Editing a minibinder against a halobacterial universal stress protein

The target is a nucleotide-binding universal stress protein of the UspA family, from Halobacteria: MTRGLVSLEATDAHRDLLAEAAASARGSDDDLVVLWHLDADKYDEDVTTLEAVGRIENVEYDHSSIVDGATAKARSFVTDVLGDSDVDVQIAVSVGSEDDRAERVLDAAAEHDCGHVFVLGDSRSPTGKAVFGDFAQQVVLNFEGYTTVRTV

The starting binder has 92 residues: SERLKELAQSPYLPLLSKFDDLEPEELEKKVERLVKAFEKGIKSGEVPKSQGYSFLAALQYKVLYFEKKGDKKKAEIFRKEAEKMEKIIEKN

Folding the sequences together gives this model.
């Protein structure tokens, strides 16, 4: 059995990627880990605002509400794509930037014991030197397991 | 709806949702305090106007949410506070 991990954002291309990952998980009778990306700069901005508002009110607001919101968005995205699927989906929110995304995908795959990773790639490199784009290429080159790249 | 999905993007929606089951008077007090805290933060420069718009989106979501549930009293509380927040952003 090979547990899958799918790298997701809220785009139409990622809807198709999720559908592919879920079909694979169903065929293997496995659950699926969704790694939902949350931009670090945006996260820090939201945290800074909560801290400022909290200090003004003399109330300490829990930063977990930001992650809870991202988890709810991811769950909604998954439900929209998969409907009432019999695939168990676990959601993990990953805070970071584009520059460290591949590393975070590899780390999450190891943490969740996933042997199959699903990512988007970019087929539009005008130079032909970047196969699938930088993110997908780093995953393909460094992940010890199965990697599915959907090019867009 | 498309607008409802856009408003739901606000990172402050889970914060406001903690107040959903409060009695209307207590709800109004809690939301009013948050609006005032955002106002102070925007005036001092500690809170960017973009974050004010994000909070406004959460308030506007709650108007639609409570309208759909038929809770006119809570919907009106959020509508009033959203109007205040909008004016705060426009002035600063």

The site is mostly helical. Target T49, L50, A52, V53 and I56 form a largely nonpolar patch, with acidic E45 and D46 at one end and E57, followed by a loop carrying V59, Y61 and D62, at the other. The binder meets it with helices 1 to 4 and two loops. All structures and effects on binding described here are computed, and none has been measured at the bench. Each variant is made from, and compared with, the best design so far, called the current lead.

1. The variant with Q9->I and L34->A is predicted to bind far worse than the start. Binder Q9, in helix 1, has a backbone hydrogen bond with target K73, while L34, in helix 3, has one with target E57 and rests against Y61. Alanine may leave a gap beside that ring, but the variant cannot be placed reliably, and neither edit can be singled out.

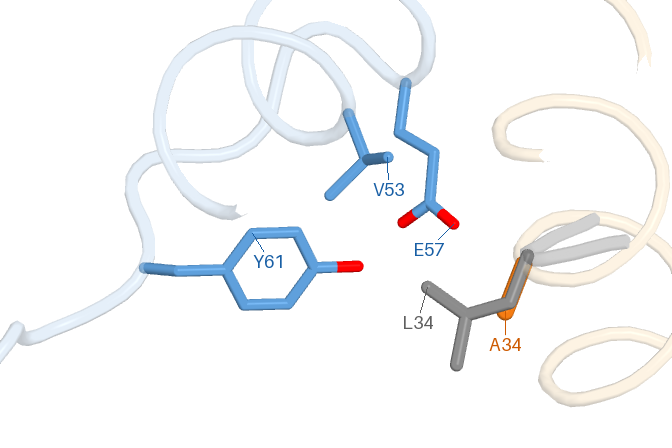
L34->A is shown near target V53, E57 and Y61, with the old side chain gray, the new one orange and target residues blue. The close-ups each come from a single predicted structure, whose polar contacts are dashed; the text follows the consensus of the predictions, so the two can differ.

2. A37->Y ranks lower. In helix 3, the alanine nestles against target V53, I56 and E57. Tyrosine meets A52, V53 and I56 instead, and the binder shifts. Despite some new contacts, binder Y12 leaves target T49 and binder L15 leaves target Y61. The ring probably needs more room than this spot offers.

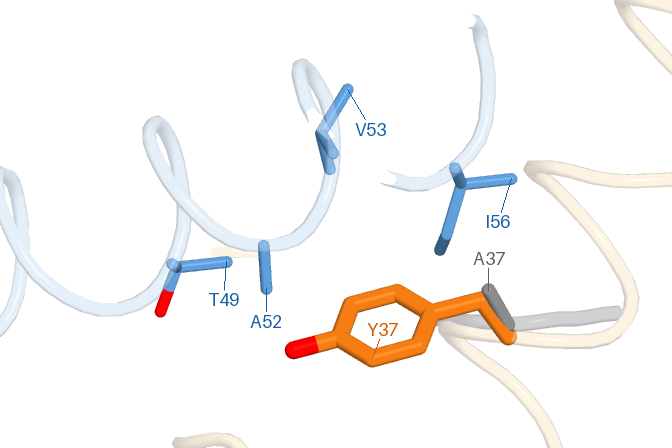
A37->Y is shown with target T49, A52, V53 and I56, the old binder overlaid on the new pose.

3. Together, P11->F and A37->N are computed to be highly unfavorable. Binder P11 is a loop residue lying against target D46. Replacing it may loosen the loop, and asparagine at 37 would bring a polar group toward nonpolar target V53 and I56. Without a trustworthy model of the complex, both explanations remain guesses.

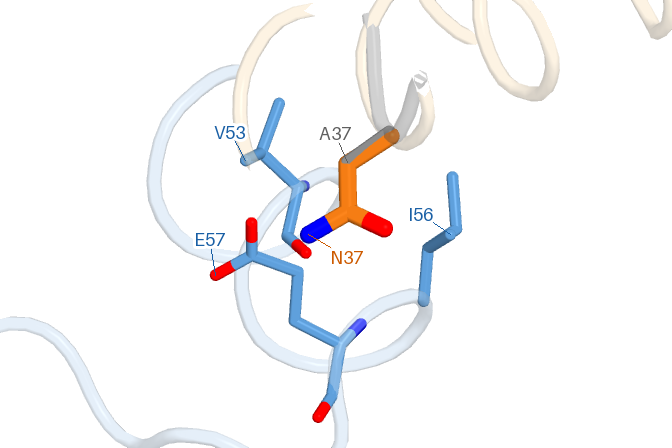
A37->N is shown with target V53, I56 and E57, the variant overlaid on the earlier design's pose.

4. P24->S with V47->I leaves the ranking about level. Position 24, in helix 3, makes no consistent contact with the target. Isoleucine at loop position 47 keeps valine's contact with target T49 and extends to A52, which binder E46 now also touches. The extra carbon seems to fit without clear benefit, and the starting design remains the current lead.

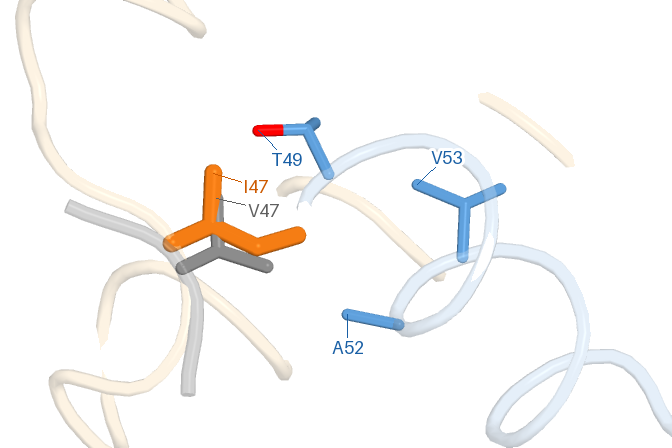
V47->I is shown beside target T49, A52 and V53.

5. The pair P14->F and A37->R is predicted to bind much worse. Binder P14, in helix 2, lies against target S65, and A37 faces target V53, I56 and E57. Both replacements add considerable bulk, so crowding is plausible, but no dependable binding geometry emerges to show where.

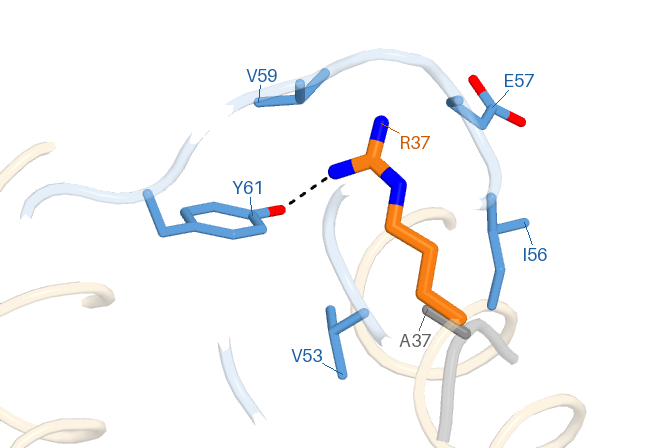
A37->R is shown among target V53, I56, E57, V59 and Y61.

6. Y12->F is computed to be favorable. This helix 2 ring sits against target T49 and L50 both before and after the edit. Losing the hydroxyl probably suits the nonpolar surroundings, since a buried polar group gives up its bonds to water. Binder Q51, in helix 4, also gains hydrogen bonds to target T49 and the backbone of E45. This variant becomes the current lead.

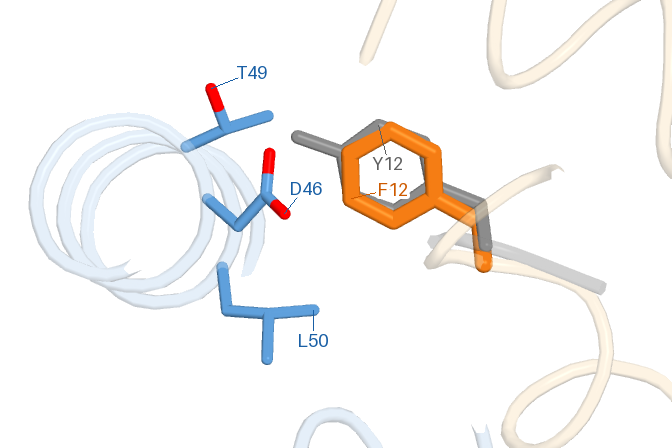
Y12->F is shown next to target D46, T49 and L50.

7. With F38->L, the design ranks lower. Phenylalanine in helix 3 spans target T49 and V53, whereas leucine reaches only V53. Both are hydrophobic, so the loss likely reflects the smaller side chain's poorer coverage of the patch.

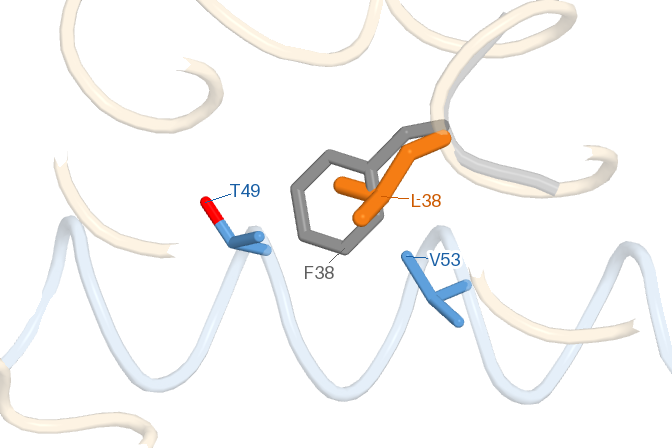
F38->L is shown facing target T49 and V53.

8. F12->M is predicted to bind far worse. Methionine retains the contact with target T49 but loses L50, which both tyrosine and phenylalanine reach. A broad, rigid ring appears to fill this space better than a flexible chain.

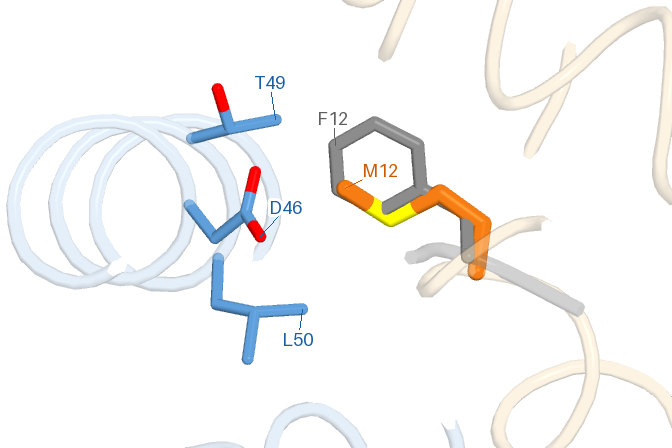
F12->M is shown against target D46, T49 and L50.

9. Combining Q9->E and Q51->E makes little difference to the ranking. Binder E9 still touches target K73 but lacks the glutamine's hydrogen bond. Binder E51 keeps a hydrogen bond to target T49 and forms a salt bridge with K42, yet loses the hydrogen bonds to E45 and D46 and places its negative charge near theirs. Attraction and repulsion may roughly cancel. Neither edit is kept.

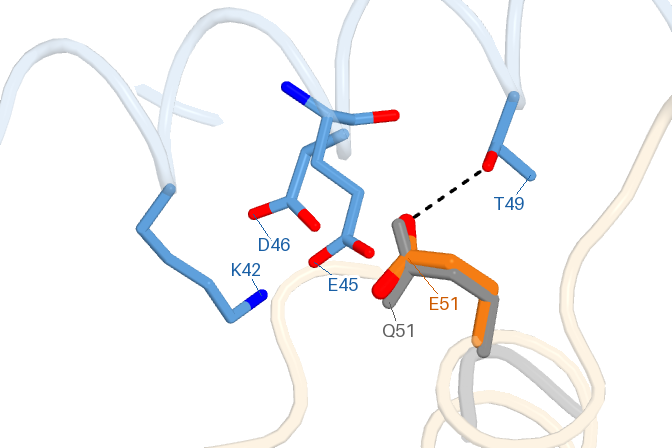
Q51->E is shown with target K42, E45, D46 and T49.

10. F19->W with A37->G is predicted to bind better. In helix 2, tryptophan reaches target Y61, where phenylalanine has no steady contact. Glycine only grazes target V53, I56 and E57, and may let helix 3 settle differently. Binder L34 loses its backbone hydrogen bond to target E57, but binder R33 now lies against E57 and V59, and binder K18 forms a salt bridge with target D62. Added aromatic contact and relieved crowding could each contribute, and both edits enter the current lead.

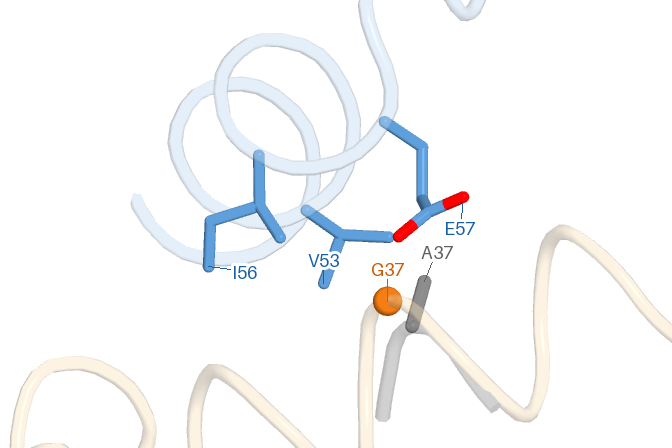
A37->G is shown opposite target V53, I56 and E57.

11. The combination of F12->Y and Q51->H ranks lower. Tyrosine still meets target T49 and L50, but restores the hydroxyl whose removal was favorable in variant 6. Histidine keeps the hydrogen bond to target T49 and loses those to D46 and the E45 backbone. Either change could account for the decline.

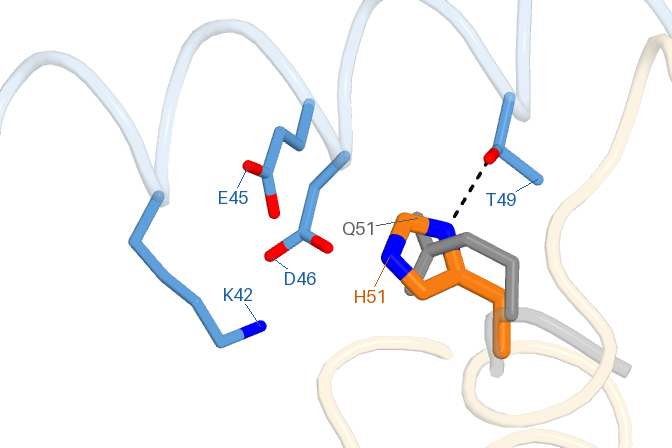
Q51->H is shown near target K42, E45, D46 and T49.

12. G37->I and E46->I together are computed to be strongly unfavorable. A branched side chain at 37 would likely crowd target V53, I56 and E57, while isoleucine at loop position 46 cannot make the glutamate's salt bridge with target R55. The complex is too uncertain to distinguish these causes.

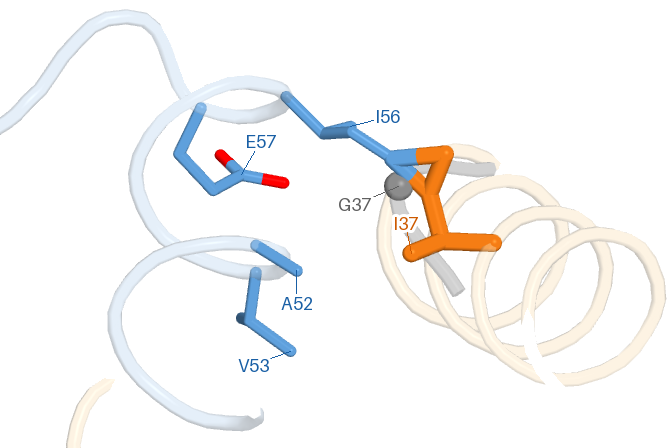
G37->I is shown beside target A52, V53, I56 and E57.

13. K36->R is computed to be roughly neutral. Lysine in helix 3 just brushes target E57, while arginine lies against it and forms a salt bridge. The new pairing brings no clear gain, perhaps because binder R33 already engages E57. The current lead keeps its lysine.

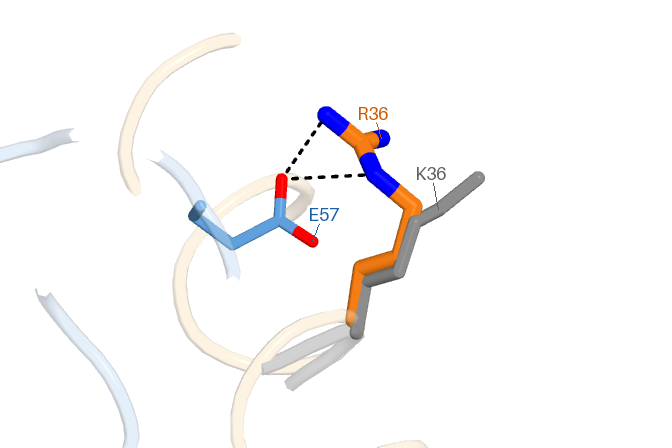
K36->R is shown with target E57.

14. The variant carrying P14->A and A58->G ranks higher. At this stage binder P14 touches target S65 and G69, and alanine touches S65 and D68 instead. Alanine is small and, unlike proline, has a backbone NH, so it may ease the fit of helix 2. Position 58, in helix 4, has no lasting target contact in either form, though an indirect effect cannot be excluded. Both edits are carried forward.

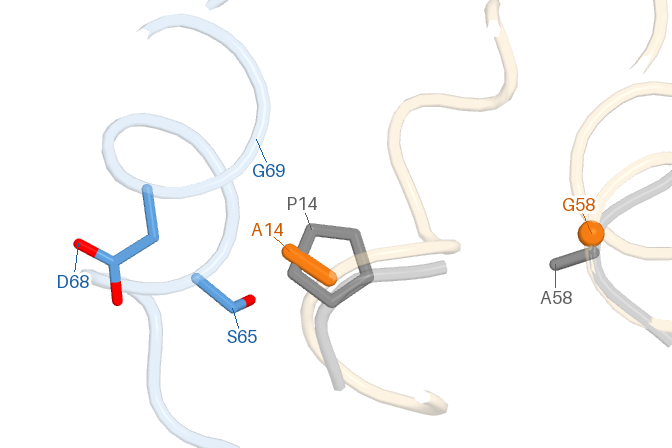
The variant with P14->A and A58->G is shown near target S65, D68 and G69.

15. E6->A with Q51->D is predicted to bind worse. Position 6, in helix 1, makes no regular contact with the target. Aspartate at 51 keeps the hydrogen bond to target T49 but loses those to E45 and D46 and sits close to their negative charges. Unlike the longer glutamate of variant 9, it has no offsetting salt bridge with target K42, which may explain the difference. Binder R33 also loses its salt bridge with target E57.

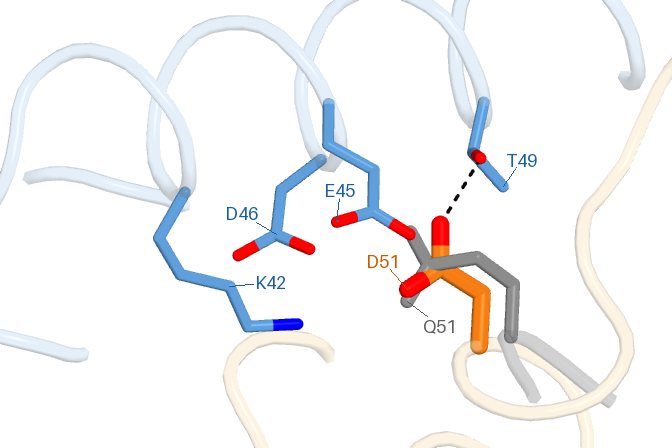
Q51->D is shown among target K42, E45, D46 and T49.

16. After E28->A and I88->V, the ranking is essentially unchanged. These positions, in helices 3 and 5, form no persistent target contacts before or after editing, which fits the lack of effect. The current lead stays as it is.

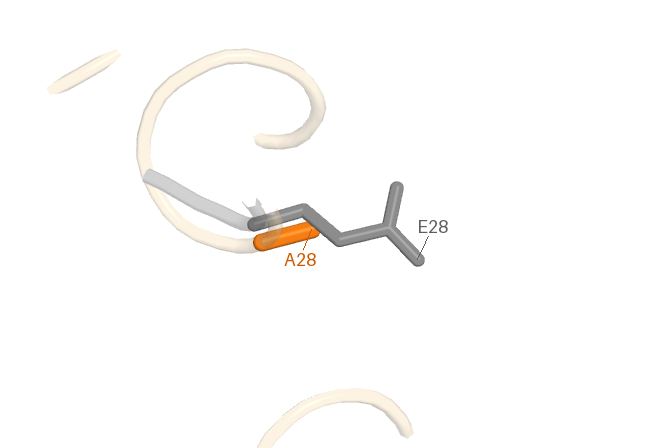
E28->A is shown, with no target residue near enough to draw.

17. Q9->D paired with G37->H ranks lower. Aspartate trades a backbone hydrogen bond with target K73 for a salt bridge. Histidine touches target V53, I56, E57, V59 and Y61, hydrogen bonding to E57 and Y61. However, binder W19 loses target Y61, and binder R33 no longer lies against target E57 and V59. Histidine seems to gain its contacts at its neighbors' expense, although the edit at 9 may also contribute.

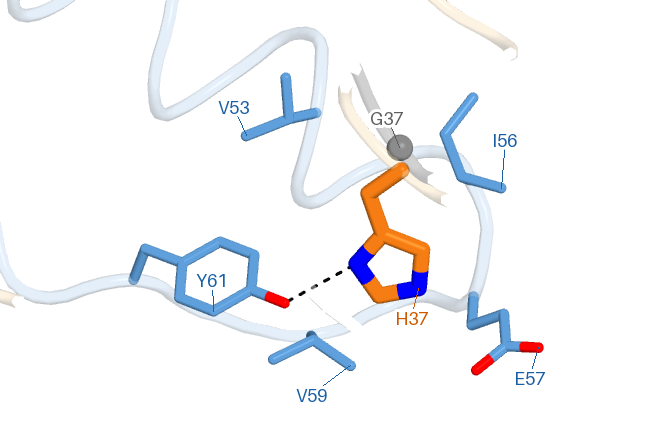
G37->H is shown amid target V53, I56, E57, V59 and Y61.

The best design overall is variant 14, which carries Y12->F, P14->A, F19->W, A37->G and A58->G. It is predicted to bind far better than the start, and its interface is modelled with confidence.

Its sequence is: SERLKELAQSPFLALLSKWDDLEPEELEKKVERLVKGFEKGIKSGEVPKSQGYSFLAGLQYKVLYFEKKGDKKKAEIFRKEAEKMEKIIEKN

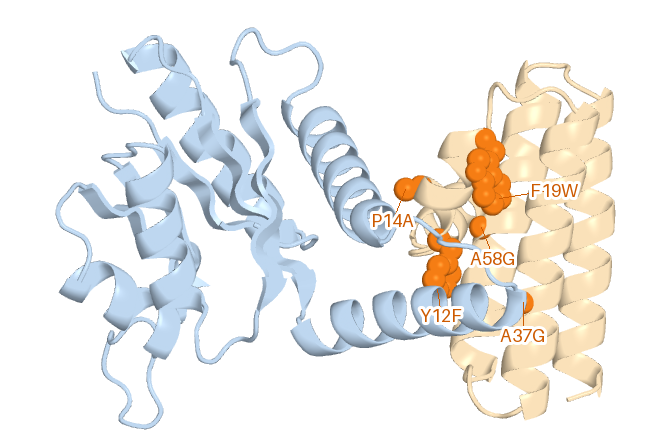
The final complex is shown with the target pale blue, the binder pale orange and side chains that differ from the start as orange spheres.

For this target, the predictions favor aromatic rings over the nonpolar patch: binder F12 against target T49 and L50, and binder F38 against target T49 and V53. Single edits support both choices, with tyrosine and especially methionine ranking lower at 12, and leucine lower at 38. Target Y61 provides another hydrophobic anchor, met by binder L15, L34 and W19, although the tryptophan's benefit is seen only together with G37.

The predictions also favor small residues where the helices approach the target closely. Every variant with something larger than alanine at binder position 37 ranks lower, though only tyrosine is tested alone. Alanine at 14 belongs to a favorable pair of edits, and phenylalanine there to a highly unfavorable one.

Around this core, the best model uses neutral Q51 to hydrogen bond with target E45, D46 and T49, and pairs binder K18 with target D62, binder R33 and K40 with target E57, and binder E46 with target R55. The predictions argue against bulk at 37, the loss of a ring at 12 or 38, and an uncompensated negative charge at 51. An added contact is no guarantee of a higher rank, particularly when it displaces existing ones.